Side-chain swaps in a minibinder against a B12-binding domain

A leucine in a loop of the target lay at the centre of the site, with two helices of a 71-residue minibinder gathered around it. The target was a B12-binding domain-containing protein from the Terrabacteria group, possibly represented here by a single domain. All structures were modelled, and every verdict on binding was a prediction drawn from them, not a measurement.

Target sequence: MAQQRKKIKVLLAQFPLETHSRGMFTVAGQLRDAGMEVVLIGNELPERVIETAIQEDVDVIGISTYCGGELALGSDLLKAAEEKGIKDSTVFLMGGIFPPKDIPKLKEMGFSNTFLSATREEIVSCIEKAVAEKRGAS

Starting binder: MTLDEILAELIEFFKDRDPEMVDILRQIARFFPRGTPTVKQFVIDMLEERAAQSPEEHARHIRRLIKVMKQ

In silico complex, binder last:
């Protein structure tokens, strides 16, 4: 596929025990309206998110978290991604509600962007830029 | 008492009192047994926080669950 025009495929998930999904459904709609393909899998264990991402051949993994776990379970997610060989080729995003002090830690771990209050346009633009960079670097 | 037995008991208790807790209990049934130590500790920590935010009657039930989960 042409690197510049390949449709972006996004996997959206929540970590276990998340009970609020409205934001994730809203983001899914926004991404689809922007011409992206979205796979929604809901609550799932970090390792299973990575397994699904491989099966679906996604460009982006977006995690929605409101109830904590962003650091501990985010770390498990990225460790699983590294073990399965997709960490460097996949864009990792985190959105929702979590302490702003966790943002530098999440970025250091490998979540290239975090969204506490981003607009639709900011999320879409961020994904398009990040995927283009990954596709250009490979 | 097994994890499945206490989860079933608490789902029955909370179904008319706290639907969000019922969702949490069902997810624990699904995810806790298969979770890594990190996932299991996250679940326990979240329940401890929820117990601290709950009326004592609810908190006692949540603490019973935590005790079983730590066995």
């Amino acid at each position: 596929m042409a690197q510049q025009r390949k449709k972006i495929k996004v996997l959206l998930a929540q970590f276990p025990l998340e009970t609020h999904s409205r934001g994730m459904f809203t983001v899914a709609g926004q991404l689809r309206d922007a011409g992206m393909e979205v796979v929604l899998i809901g609550n799932e264990l970090p390792e299973r998110v990575i397994e699904t991402a491989i099966q679906e051949d996604v460009d982006v993994i977006g995690i929605s978290t409101y109830c904590g776990g962003e650091l501990a379970l985010g770390s498990d997610l990225l460790k699983a991604a590294e073990e399965k060989g997709i960490k460097d080729s996949t864009v990792f995003l985190m959105g929702g509600i979590f302490p702003p002090k966790d943002i530098p830690k999440l970025k250091e771990m490998g979540f290239s962007n975090t969204f506490l209050s981003a607009t639709r346009e900011e999320i879409v633009s961020c994904i398009e830029k990040a995927v283009a960079e990954k596709r250009g670097a490979s | 008492m097994t994890l499945d037995e206490i989860l079933a008991e608490l789902i029955e208790f909370f179904k008319d009192r706290d639907p969000e807790m019922v969702d949490i209990l069902r997810q624990i049934a699904r995810f806790f047994p298969r979770g890594t130590p990190t996932v299991k500790q996250f679940v326990i920590d979240m329940l401890e926080e929820r117990a601290a935010q709950s009326p004592e009657e609810h908190a006692r039930h949540i603490r019973r669950l935590i005790k079983v989960m730590k066995q």

That leucine, target L17, met I24, Q27 and I28 from binder helix 2 and F42, V43 and M46 from helix 3. Along helix 2, E20 hydrogen-bonded to target T19, R30 formed a salt bridge with target E44, and F31 covered target P16 and N43 to L45. Binder T36, in the connecting loop, hydrogen-bonded to target D76. Each design was compared with its parent, the best design up to that point.

1. Swapping F42→M and V43→L in helix 3 gave a far poorer predicted binder. Binder F42 had rested against target L17, G68, G69 and L73, and V43 against L17. Both replacements were hydrophobic, which suggested a problem of shape, but the complex could not be modelled reliably and neither swap could be singled out.

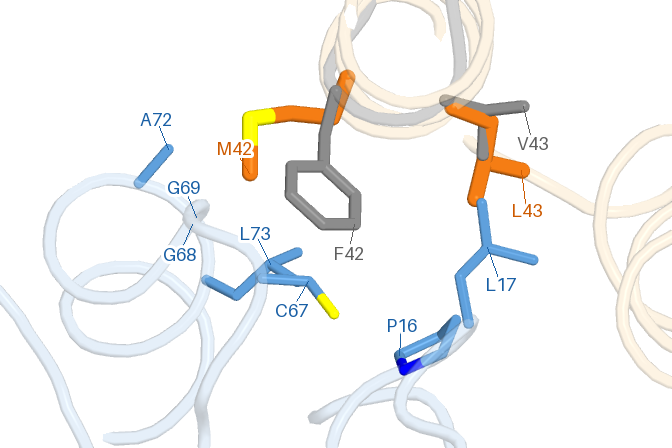
F42→M and V43→L near target L17, G68, G69 and L73, with old side chains gray, new ones orange and target residues blue. Here and below, any dashes link polar atoms that lie close in one sampled model; a bond that most other predictions lack is treated as absent in the text.

2. With R34→Q in helix 2 and V43→D in helix 3, the design greatly underperformed in silico. Binder R34 had only grazed target E44 and L45, whereas V43 had lain against L17. Burying a carboxylate beside that leucine would probably be costly, although no dependable structure emerged to support this reading.

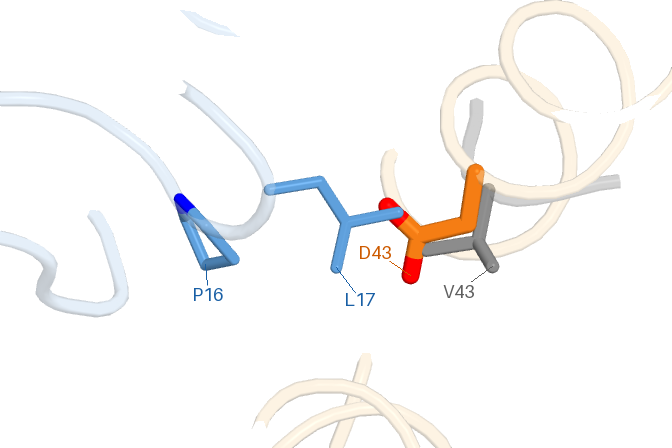
V43→D beside target P16 and L17.

3. V43→M alone made a better predicted binder, which became the parent. Valine had reached only target L17, while the longer, flexible methionine also reached P16, and binder V39 gained contact with target P46. The wider nonpolar coverage apparently outweighed the loss of hydrogen bonds from binder Q27 to target E18 and N43.

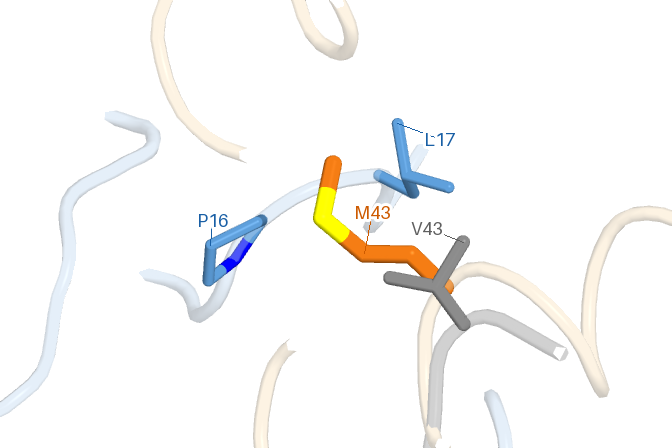
V43→M beside target P16 and L17.

4. The helix 2 swaps I24→V and F31→Y produced a much poorer predicted binder. The shorter valine nearly lost touch with target L17. Tyrosine kept the phenylalanine's contacts and added a hydrogen bond to the backbone of target N43, but the salt bridge from binder R30 to target E44 disappeared. Either loss might have mattered more than the new bond.

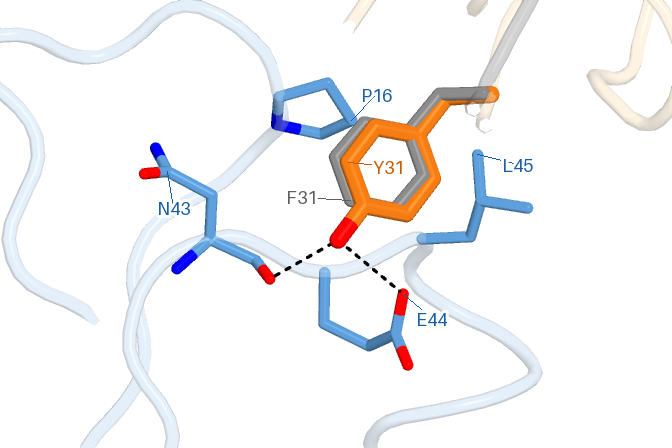
F31→Y among target P16, N43, E44 and L45.

5. A design carrying E20→H and I28→E, also in helix 2, underperformed by a wide margin in silico. Histidine lay against target T19, as the glutamate had. At binder position 28, an isoleucine that only brushed target L17 gave way to a glutamate pressed against it. Charge on this nonpolar surface was a plausible cause, though the swaps were not tested separately.

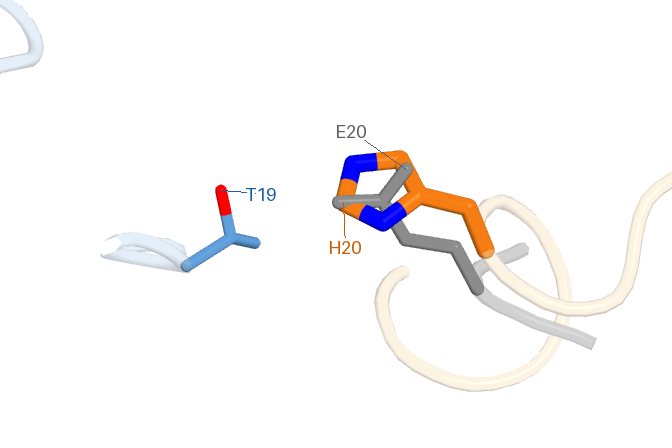
E20→H beside target T19.

6. V39→L, in helix 3, yielded a poorer predicted binder. Valine had fitted against target L45 and P46, and leucine met P16 and L73 instead. Since this was the only swap, the position seemed sensitive to size and branching, with the new contacts failing to replace the old.

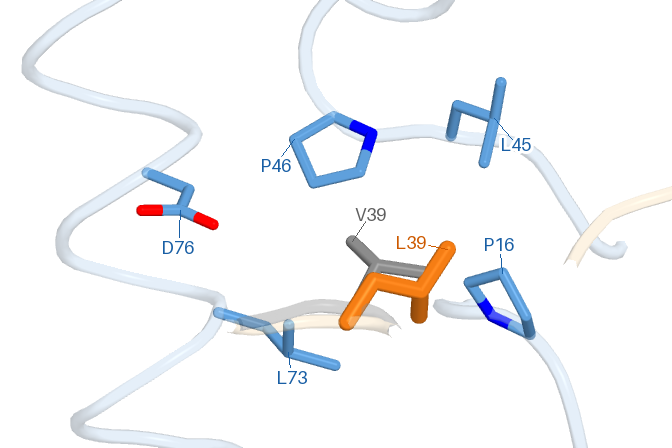
V39→L among target P16, L45, P46 and L73.

7. Together, R30→Q, F31→S, R34→H and V39→A underperformed the parent in silico. Glutamine gave up the salt bridge to target E44, and serine retained target P16 and L45 but not N43 or E44. Alanine scarcely reached the target, and position 34 stayed peripheral. The loss probably reflected thinner coverage of the target loop from N43 to P46.

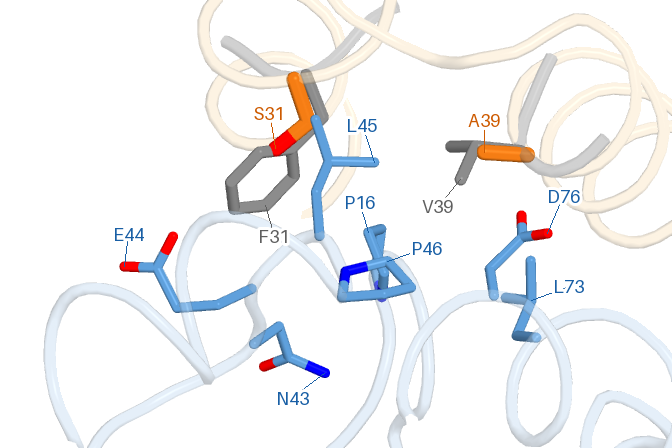
F31→S and V39→A near target P16, N43 to P46 and L73.

8. Pairing I28→V in helix 2 with E49→R in helix 3 gave a design that outperformed in silico, and both swaps were carried forward. Position 28 remained at the fringe of target L17. Binder E49 had lacked a steady partner, whereas arginine hydrogen-bonded to the backbone of target C67, and binder F42 also gained contact with C67. A long hydrogen-bond donor suits a backbone carbonyl, making arginine the likelier contributor.

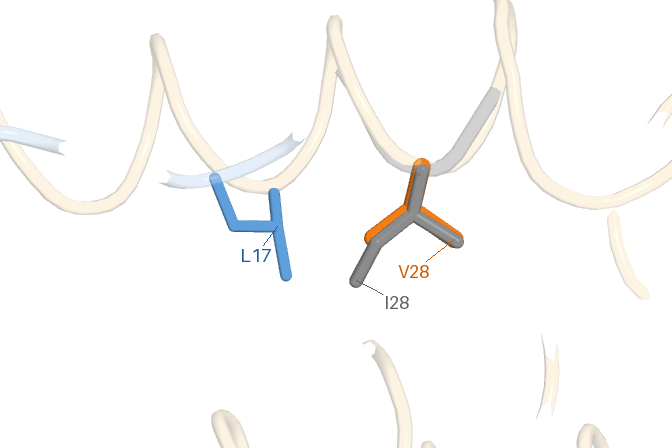
I28→V beside target L17.

9. The combination of R30→F, F42→L, L47→M and R49→K was a far poorer predicted binder. It replaced the side chains that paired with target E44, lay over C67, G69 and L73, and bonded to the C67 backbone. Only binder L47 had been without a steady contact. No trustworthy placement on the target was found, leaving the individual effects unknown.

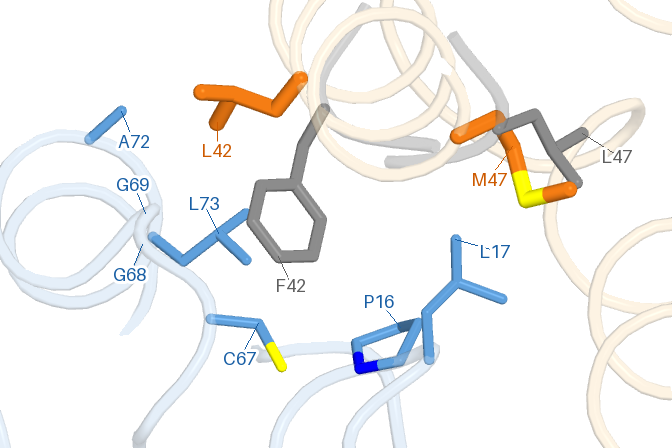
F42→L and L47→M with target L17, C67, G69 and L73.

10. D23→E in helix 2 and F42→H in helix 3 left the design level with the parent in silico, and the parent was kept. Neither acid at position 23 engaged the target steadily. Histidine retained target L73 and exchanged contact with C67 and G69 for a hydrogen bond to the P16 backbone, apparently an even trade.

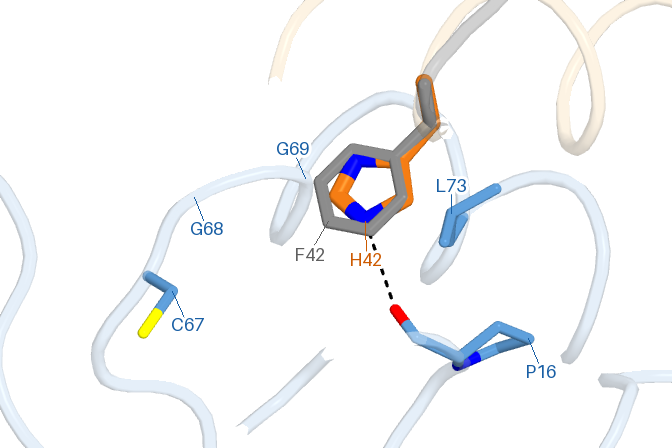
F42→H near target P16, C67, G69 and L73.

11. On its own, F42→H was again about as good a predicted binder as the parent, and was not adopted. The bond to target P16 and the contact with L73 recurred. A smaller, polar ring could thus stand in for phenylalanine, and D23→E had seemingly added little in the preceding design.

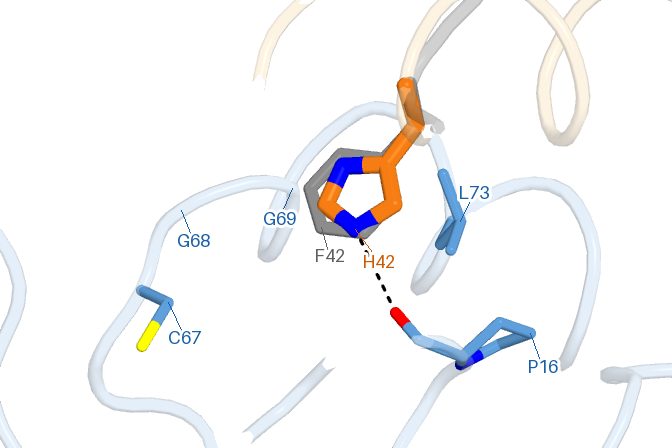
F42→H as a single swap, with target P16, C67 to G69 and L73.

12. With T36→V in the loop and F42→R in helix 3, the design underperformed heavily in silico. Arginine bonded to the backbones of target P16 and G68 and formed a salt bridge with E18. Valine could not keep the hydrogen bond to target D76; binder T38 took up such a bond but lost its packing against L73 and D76. The altered contacts near the loop, or the cost of stripping water from arginine, may have outweighed the new polar bonds.

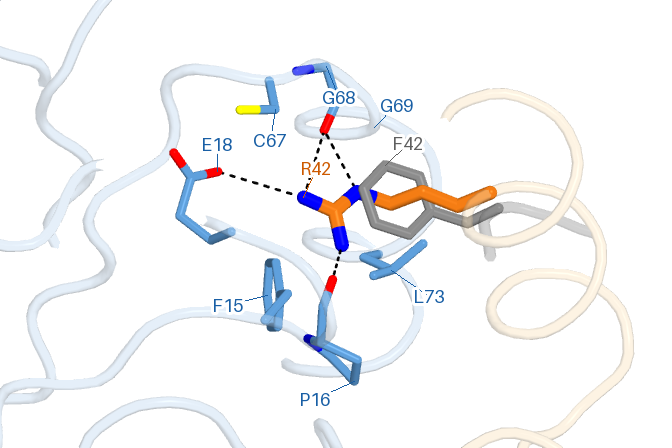
F42→R among target P16, E18, G68 and L73.

13. A poorer predicted binder resulted from L47→F and R49→E in helix 3. Phenylalanine only skimmed target L17. Restoring glutamate removed the hydrogen bond to target C67, and binder F42 lost its contact there too. This mirrored design 8 and strengthened the case for arginine, although a cost from L47→F could not be excluded.

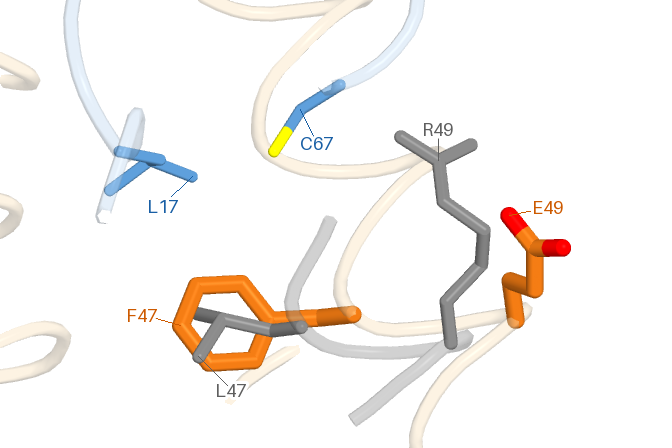
R49→E and L47→F with target L17 and C67.

14. The single swap M43→I underperformed in silico. Isoleucine held target L17 but lost P16, much like the original valine. Both side chains branch close to the backbone, so methionine's advantage seemed to lie in its reach and flexibility more than in hydrophobicity alone.

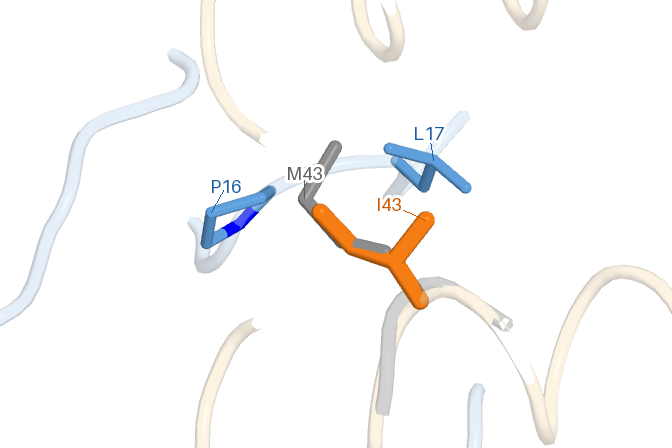
M43→I beside target P16 and L17.

15. Combining I24→V, M43→K, M46→F and R49→M made a much poorer predicted binder. Lysine put a charge where methionine had covered target P16 and L17, phenylalanine added bulk at a position facing L17 and C67, and M49 could not donate arginine's hydrogen bond. Any of these might have contributed, as the design had no reliable bound structure.

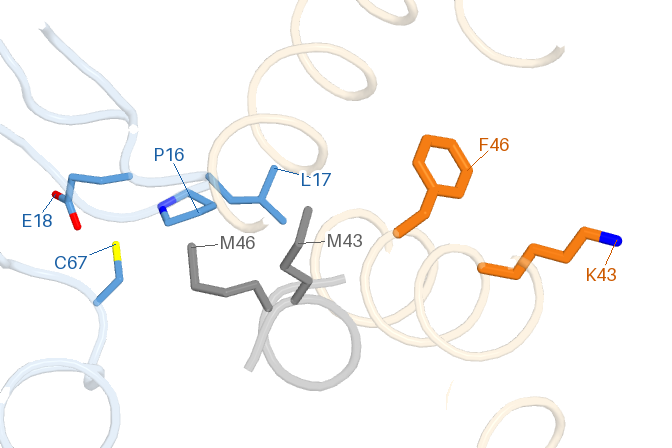
M43→K and M46→F laid onto the parent's pose, near target P16, L17, E18 and C67.

16. E56→P, in helix 4, performed about the same in silico, and the parent stood. Neither residue made lasting contact with the target. Proline can disturb a helix, but any such effect did not register in predicted binding.

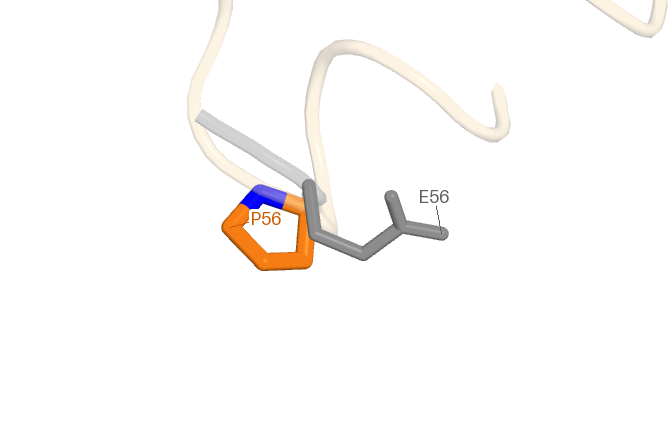
E56→P, with no target residue close enough to be drawn.

17. The design with D23→E, F31→L, F42→H and M46→V outperformed the parent in silico and replaced it. Binder E23 now touched target T19, and L31 kept target P16, N43 and L45 while releasing E44. Histidine bonded to the target P16 backbone and nestled against P16, C67 and L73, and valine preserved methionine's contacts with L17 and C67. Binder E20 and Q27 gained hydrogen bonds to target T19 and the E18 backbone, respectively, although binder T36 lost its bond to target D76. Smaller side chains may have let the helices settle more snugly, but no single swap could be credited.

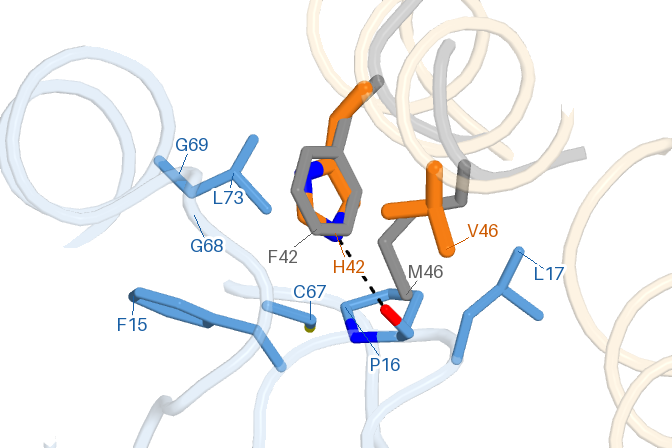
F42→H and M46→V among target P16, L17, C67 and L73.

Design 17 was the best overall and a far better predicted binder than the start, with a confidently modelled interface. It carried D23→E, I28→V, F31→L, F42→H, V43→M, M46→V and E49→R.

Final binder: MTLDEILAELIEFFKDRDPEMVEILRQVARLFPRGTPTVKQHMIDVLERRAAQSPEEHARHIRRLIKVMKQ

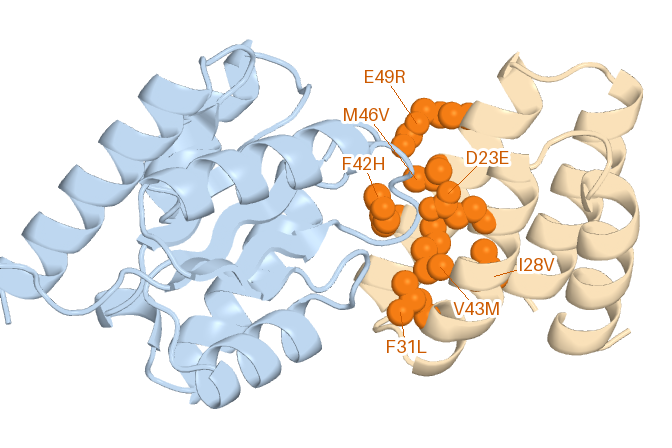
The final complex, with the target pale blue, the binder pale orange and side chains that differ from the start as orange spheres.

For this target, the predictions favored a nonpolar cradle around L17, built from binder positions 24, 28, 43 and 46. The clearest preference was for methionine at 43, which spanned target P16 and L17. Valine suited position 39 better than leucine, position 31 held phenylalanine or leucine in every parent, and position 42 accepted either a phenylalanine or a histidine ring. Around this core, the favored designs placed polar partners: E20 at target T19, Q27 at the backbone of the L17 loop, R30 at target E44 and R49 at the backbone of target C67.

The predictions argued against shortening position 43 or enlarging position 39. With less certainty, because the swaps came in groups, they disfavored charge at 28, 42 or 43, side chains without a ring at 42, and loss of the arginines at 30 and 49. An added hydrogen bond did not by itself ensure a better predicted binder when neighbouring contacts were given up.